A nanobody against bacterial ribonuclease H

The starting design is a nanobody (VHH) that rests its CDR loops against a largely helical patch of bacterial ribonuclease H, an enzyme that cuts the RNA strand of RNA-DNA hybrids. All structures and effects on binding described here come from computational prediction, and none was measured in a laboratory.

Target sequence: MKSVKLFSDGSCLGNPGAGGWAYILQYGDAIKKASGAEAMTTNNQMELTAAIMGLSALKQPCRVELFTDSEYVVKAISSWLAKWVATDFKGKKNADLWRRYLAAAAPHEIKASWVKGHAGHPQNEECDAMARAAAEAIKG

Starting nanobody: EVQLVESGGGLVQPGRSLTLSCAASGFILRRALSGWYRQAPGKQRELVAAIVGFSTAYADSVKGRFTISRDNAKNSIYLQMNSLRPEDTALYYCAAYDFLTKEEYWGQGTQVTVSS

Co-folded model of the target and the binder:
């Protein structure tokens, strides 16, 4: 099973408003990057979408270290998600996106790590820049 | 064919401990929501503990006493049951939910009886 690093970030120019997501997948020297935009979305939705899109790009089961500055994403993956699924997301936002996450994550072994935003983490700073650029582009 | 096989149940005195085991075949547990449910006579089946990835959940009545764990190499989950009480008496089921196929899998259950 390959060990990969996934860096993800979301950006939203209003909350709600125009938003962007980005990821960087890293396996040794191999790097894959992508970004996208949504015209009407939220910060948490873009943060989660970035993780979903990065996981969905993997072509085989991997051991994934996910790095994000989203406490929402990290706490859900590391702590909250089992209860949310067991209660069918009663009273929780973004249930459909979380179900997409669970499907995308299912082949993989995921460990989420929180990184402090703007603290000199190059890959996450690059993801922030890509996500923001995507949000600005769709905003017009 | 998917099979979930529970073991480790039995009759124990209040305050004692038991460890339940659930071994899976035909399915990889780490890829699912998996966990333990229990049903006492005349009651609805209830969640005891669940695990997905590194996330765990517990029923309020068992928090601090029970611990779910997963051994990926053995494709098994466990329920460590400490400080057992008579109200923990139930048939305990191992269950798994596959997010990709949306299939539910259930074991046959193992009886835990807490009585003096």
């Amino acid at each position: 099973m390959k060990s990969v690093k996934l860096f993800s970030d979301g950006s939203c120019l209003g909350n709600p408003g125009a938003g962007g997501w980005a990821y960087i997948l890293q396996y040794g020297d191999a790097i894959k990057k992508a970004s996208g935009a949504e015209a009407m979305t939220t910060n948490n939705q873009m943060e989660l979408t970035a993780a979903i899109m990065g996981l969905s790009a993997l072509k085989q089961p991997c051991r994934v270290e996910l790095f994000t500055d989203s406490e929402y994403v990290v706490k859900a993956i590391s702590s909250w998600l089992a209860k949310w699924v067991a209660t069918d997301f009663k009273g929780k936002k973004n249930a459909d996106l979380w179900r997409r996450y669970l499907a995308a994550a299912a082949p993989h072994e995921i460990k989420a790590s929180w990184v402090k935003g703007h603290a000199g983490h190059p890959q996450n700073e690059e993801c922030d820049a890509m996500a923001r650029a995507a949000a600005e582009a769709i905003k017009g | 064919e998917v099979q979930l096989v529970e073991s480790g149940g039995g009759l124990v005195q209040p305050g004692r401990s038991l460890t339940l085991s659930c071994a899976a075949s035909g399915f990889i547990l780490r890829r699912a929501l998996s966990g333990w449910y229990r049903q006492a006579p005349g009651k609805q089946r209830e969640l005891v503990a669940a695990i997905v990835g590194f996330s765990t959940a517990y029923a309020d009545s068992v928090k601090g006493r029970f611990t779910i764990s997963r051994d990926n190499a053995k494709n098994s989950i466990y329920l460590q049951m400490n400080s057992l009480r008579p109200e923990d008496t139930a048939l305990y089921y191992c269950a798994a939910y596959d997010f990709l196929t949306k299939e539910e899998y259930w074991g046959q259950g193992t009886q835990v009886t807490v009585s003096s």

Residues are numbered sequentially along each chain, without an antibody numbering scheme. In the binder's CDR1, Arg31 lies against target Ala106 and Leu33 against target Val85. In CDR2, Val52, Ser55 and Ala57 gather around the target's helical stretch from Ser79 to Lys83, while Phe54 reaches a nearby strand. In CDR3, Phe99 meets target Val85 and Leu102, and Leu100 meets target Ala103 and Ala106. The framework adds a hydrogen bond from Asn72 to target Glu109. Each new design is made from the best one so far, called the working design, and compared with it.

The first design carries A50F in CDR2, where the alanine only grazes target Ala82. At a first look, the prediction is that A50F hurts binding badly. The nanobody can no longer be placed with confidence, so there are no new contacts to read. A plausible inference is that a phenyl ring needs more room than this position offers. The starting sequence remains the working design.

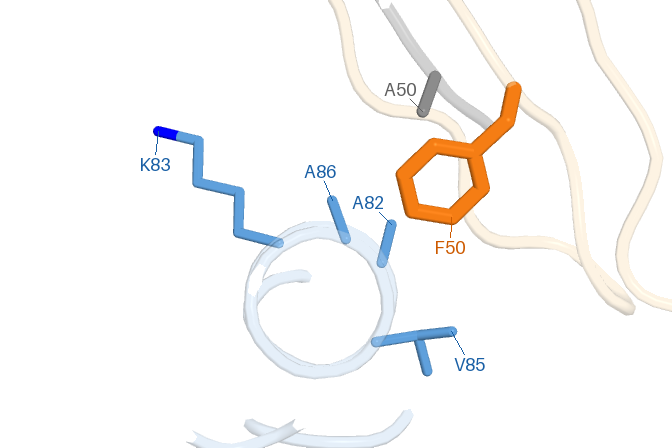
Binder mutation A50F, with the old side chain in gray, the new one in orange, and target Ala82, Lys83, Val85 and Ala86 in blue. Each close-up shows one of several predicted models, with close polar atoms joined by dashes; only those that persist from model to model count as bonds in the text.

The next design pairs R31H in CDR1 with L100I in CDR3. The arginine touches target Ala106, and the leucine touches Ala103 and Ala106. Together the mutations are predicted to make the nanobody bind better, and both enter the working design. His31 now lies against target Pro107 as well as Ala106, while Ile100 keeps only Ala106. A compact ring may suit this small, nonpolar surface better than a long, charged arginine, but neither mutation is tested alone, so the credit cannot be divided.

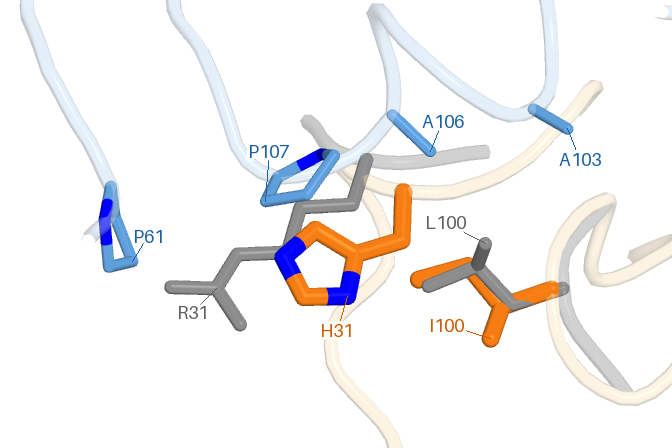
Binder mutations R31H and L100I beside target Pro61, Ala103, Ala106 and Pro107.

A50R and F54I follow, both in CDR2. Ala50 brushes target Ala82, and Phe54 rests on target Ile110 and Lys111. For this pair, the model expects binding to fall steeply. It finds no reliable arrangement of the complex, and the pair is dropped. Crowding at position 50 would fit the earlier phenylalanine result, although this design by itself cannot say which mutation is responsible.

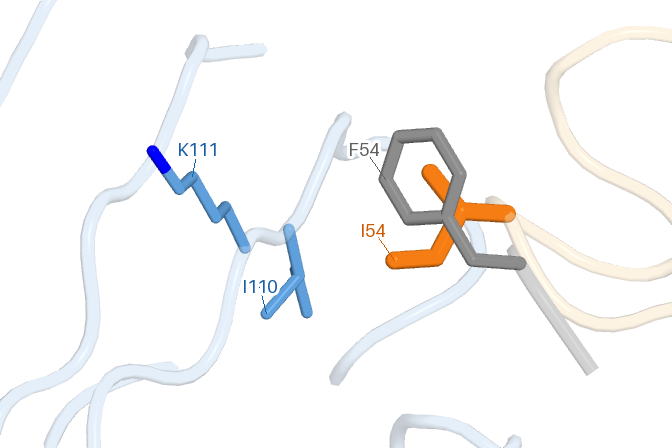
Binder mutation F54I, one member of the pair, beside target Ile110 and Lys111.

S55Y changes a CDR2 serine that hydrogen bonds to the backbone of target Ser79, Leu81 and Ala82, and also nestles against Ser79 and Ala82. In the prediction, S55Y seems to hurt binding severely. No trustworthy pose emerges, and the serine stays. Tyrosine also has a hydroxyl, but carries it at the far end of a rigid ring, probably too far out to meet the same backbone groups.

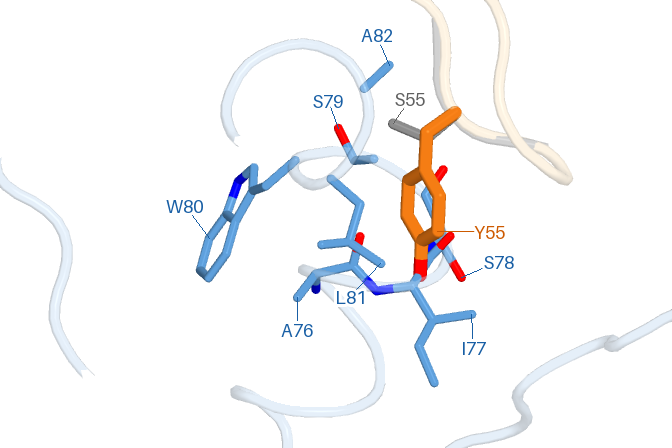
Binder mutation S55Y, laid onto the earlier design's pose, beside target residues Ala76 to Ala82.

S55G instead removes the side chain from that same backbone-binding serine. The computed result is a nanobody that binds the target far worse, again without a dependable pose, and the mutation is discarded. Glycine cannot be too bulky, so crowding is not the whole explanation at this position. Loss of the hydroxyl is the likely cost, perhaps along with a floppier loop.

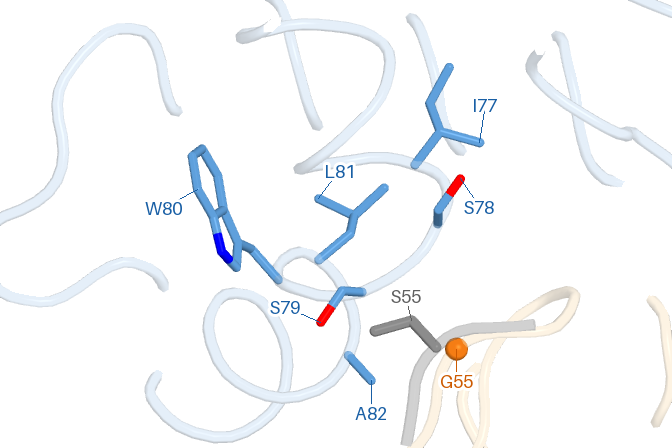
Binder mutation S55G beside target residues Ile77 to Ala82.

S55H puts a ring that can donate and accept hydrogen bonds where the serine meets the backbone of target Ser79, Leu81 and Ala82. The model expects binding to drop sharply. It cannot settle on a bound position, and Ser55 is kept. Hydrogen bonds depend on distance and angle, so being polar is presumably of little use if the side chain does not fit.

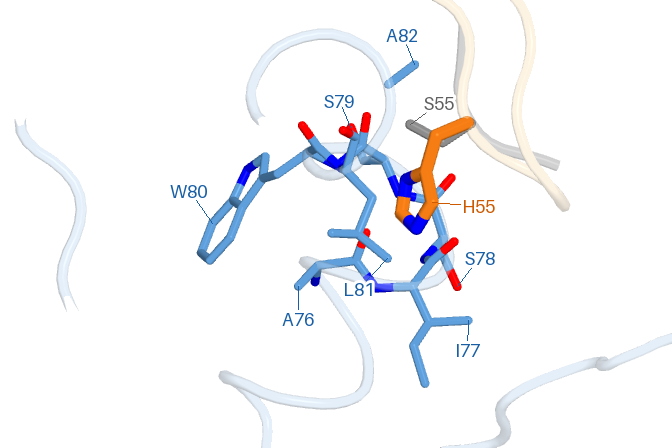
Binder mutation S55H, overlaid on the earlier design's pose, with target residues Ala76 to Ala82.

F54I now appears alone, replacing the ring that lies on target Ile110 and Lys111 with a smaller, branched side chain. As modelled, it helps binding, and it joins R31H and L100I in the working design. Ile54 gives up the strand contacts and touches target Ser78, which may let CDR2 sit more snugly against the helix. This result also points to A50R as the likely source of trouble in the earlier pair.

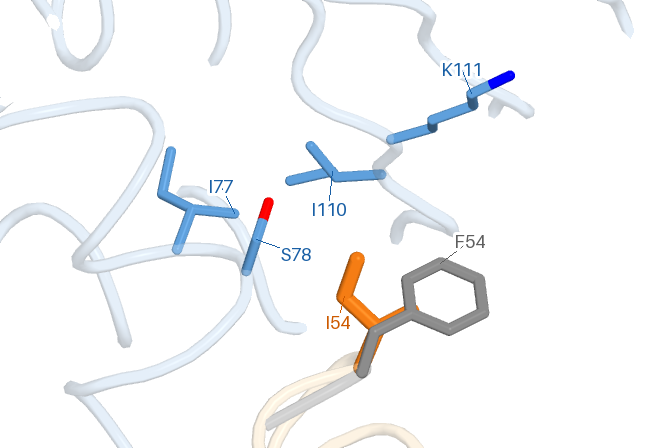
Binder mutation F54I among target Ile77, Ser78, Ile110 and Lys111.

D98G removes a charged CDR3 side chain that has no consistent contact with the target. The nanobody is predicted to bind about as well as before, so the working design keeps Asp98. The glycine makes no lasting contact either. Elsewhere, binder Val52 gains a contact with target Val85, and binder His31 loses a hydrogen bond that it makes to the backbone of target Ala106 in the working design. These shifts may be minor, or they may cancel.

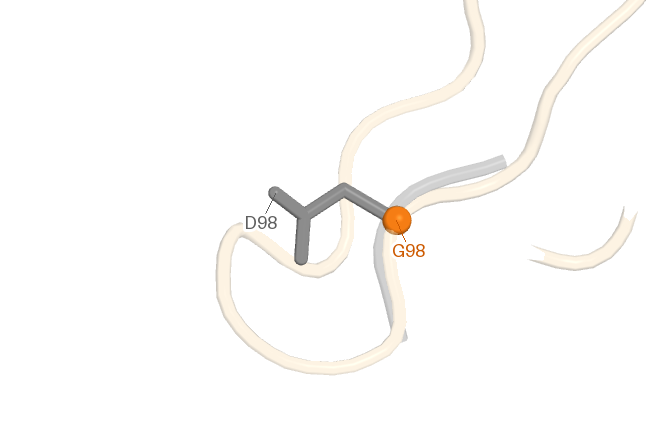
Binder mutation D98G, with no target residue near enough to be drawn.

The next design combines T56I in CDR2 with F99I in CDR3. Thr56 only skims target Ser79 and Ala82, whereas Phe99 spans target Val85 and Leu102. For these mutations, the model expects binding to fall, and neither is kept. Ile56 stays peripheral, and Ile99 holds Leu102 but loses Val85. Binder Leu33 and Val52 pick up contacts, but binder Arg30 loses its salt bridge to target Glu109, and His31 leaves target Pro107. Isoleucine may be too short to cover the hydrophobic patch under Phe99, though a cost from T56I cannot be excluded.

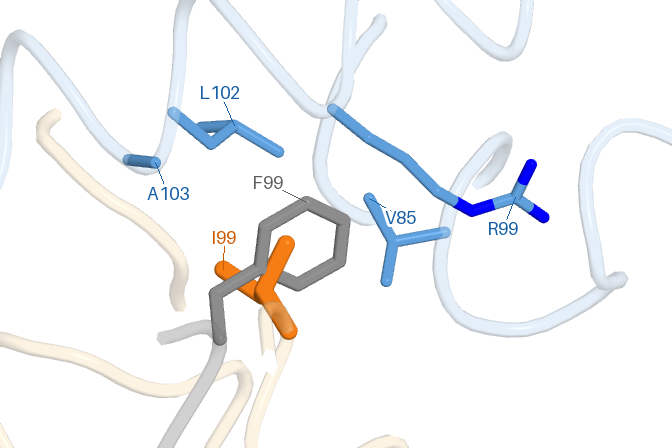
Binder mutation F99I beside the target's Val85, Arg99, Leu102 and Ala103.

S55G returns, now with Ile54 next door and the serine still bonded to the backbone of target Ser79, Leu81 and Ala82. The prediction again suggests heavy damage to binding, and the serine is retained. This time there is a pose to inspect. Gly55 lacks those hydrogen bonds and only brushes target Ser78, Ser79 and Ala82. Binder Arg30, His31 and Val52 also lose interactions, with target Glu109, Ala106 and Leu81 respectively, which suggests that the serine helps position the wider interface.

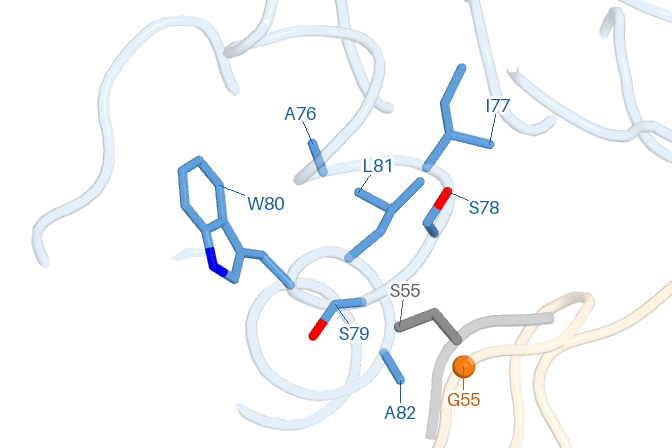
Binder mutation S55G with target residues Ala76 to Ala82.

S55W sets the largest aromatic side chain where the serine meets the target backbone. It is computed to make the nanobody bind far worse and is not carried forward. The complex has no convincing pose. As with tyrosine and histidine, the ring probably cannot fit where a small hydroxyl approaches the main chain so closely.

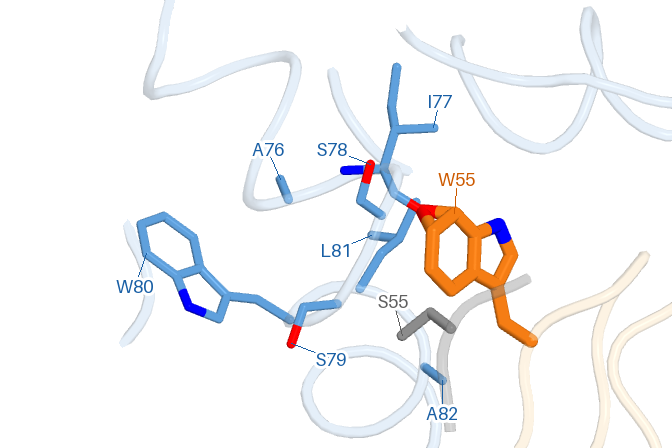
Binder mutation S55W next to target residues Ala76 to Ala82.

V52Y and S55N change CDR2 together. The valine sits on target Leu81 and Ala82, beside the serine's backbone hydrogen bonds. Here the model expects a large fall in binding, and the working design stands. Tyr52 touches target Ala82 and Leu102. Asn55 bonds to the backbone of target Ile77 and Ser79, but not Leu81 or Ala82. Binder Leu33 and Leu47 reach target Ala86, while His31 and Ile54 lose target Pro107 and Ser78. The nanobody seems to shift to accommodate the larger side chains, although their separate effects are unknown.

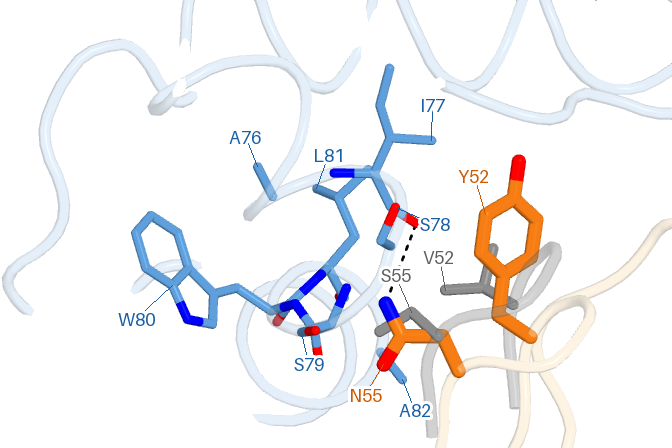
Binder mutations V52Y and S55N beside target residues Ala76 to Ala82.

V52L alone adds a carbon to the side chain resting on target Leu81 and Ala82. In the model, it seems to hurt binding, so Val52 stays. Leu52 keeps both contacts and adds target Leu102, while binder His31 loses its hydrogen bond to target Ala106. That bond also vanished with D98G at no evident cost, so the contacts do not clearly explain this result. Touching more of the target need not mean fitting it better.

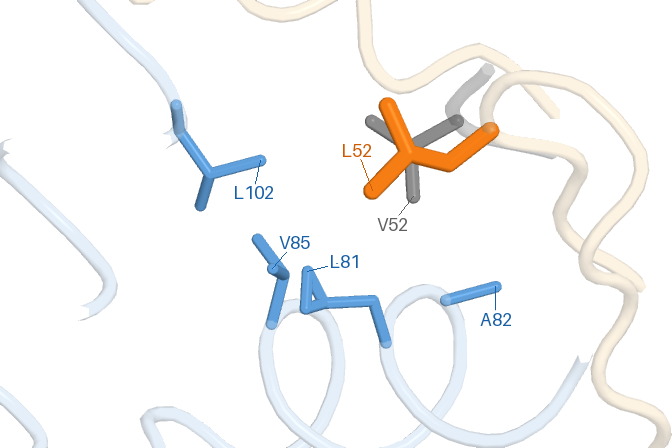
Binder mutation V52L among target Leu81, Ala82, Val85 and Leu102.

H31V replaces the CDR1 histidine that lies against target Ala106 and Pro107 and bonds to the Ala106 backbone. The mutation is predicted to make the nanobody bind much worse, and it is set aside. Val31 retains only a nonpolar contact with Ala106. The starting arginine also missed Pro107, so the fit of the histidine ring against the proline may be what matters, possibly helped by the hydrogen bond.

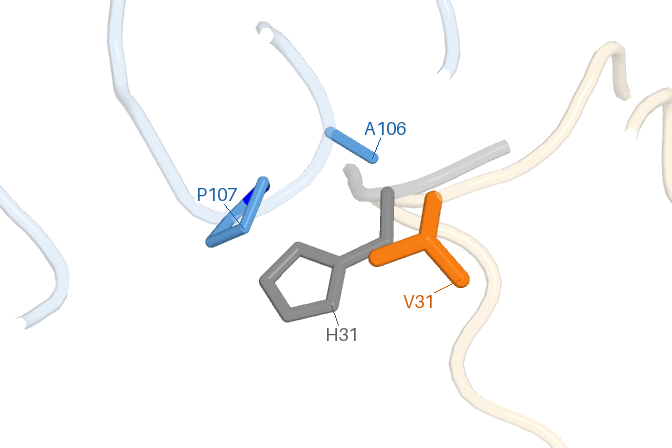
Binder mutation H31V beside target Ala106 and Pro107.

L33F enlarges the CDR1 side chain that touches target Val85. For L33F, the model expects binding to rise substantially, and the mutation is adopted. Phe33 covers target Ala86 as well as Val85, and its broad ring probably buries more of this nonpolar helix surface. Binder His31 again loses its hydrogen bond to target Ala106, further evidence that this bond is dispensable.

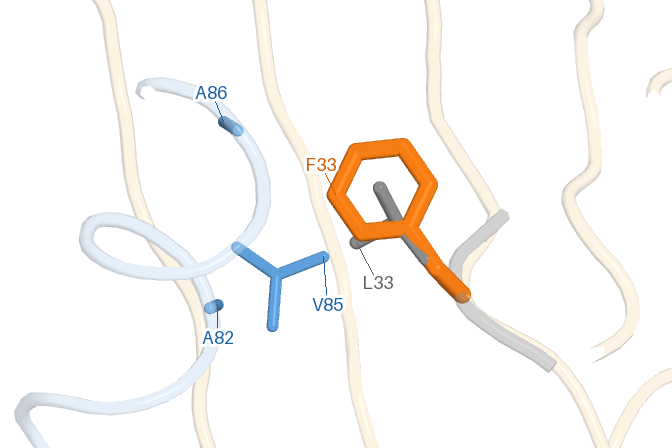
Binder mutation L33F beside target Ala82, Val85 and Ala86.

The best design overall therefore carries R31H, L33F, F54I and L100I. It is predicted to bind far better than the starting nanobody, and its interface is modelled with confidence.

Final nanobody: EVQLVESGGGLVQPGRSLTLSCAASGFILRHAFSGWYRQAPGKQRELVAAIVGISTAYADSVKGRFTISRDNAKNSIYLQMNSLRPEDTALYYCAAYDFITKEEYWGQGTQVTVSS

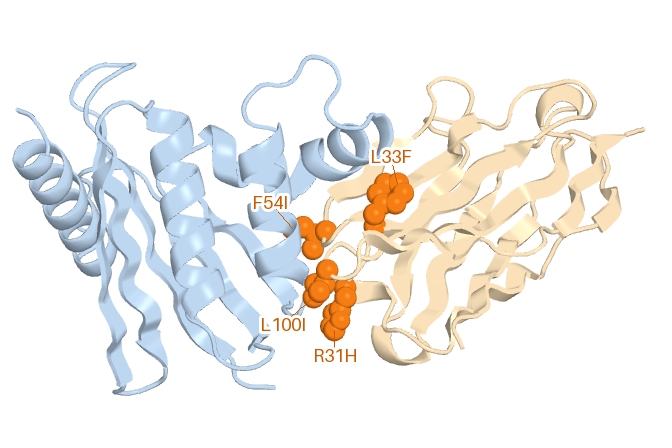
The whole final complex, with the target in pale blue, the binder in pale orange, and side chains that differ from the start as orange spheres.

Against this target, the predictions favor a small polar anchor surrounded by closely fitted, mostly nonpolar side chains. The anchor is binder Ser55, bonded to the backbone of target Ser79, Leu81 and Ala82. Around it, they favor an aromatic Phe33 over target Val85 and Ala86, a branched Ile54 at target Ser78, a compact Val52 at target Ala82, and His31 against target Ala106 and Pro107. Binder Phe99 across target Val85 and Leu102 and Ile100 on target Ala106 also belong to the favored design, though the evidence for each comes from paired mutations. Binder Arg30, in a salt bridge with target Glu109, and Ala57, against target Ala82 and Lys83, complete the interface but were never varied.

The predictions argue against replacing Ser55, putting bulky residues at binder position 50, enlarging Val52, or trading His31 for valine. Extra bulk is favored at position 33, where there is nonpolar target surface to cover, while the CDR2 residues closest to the helix do best when they stay small.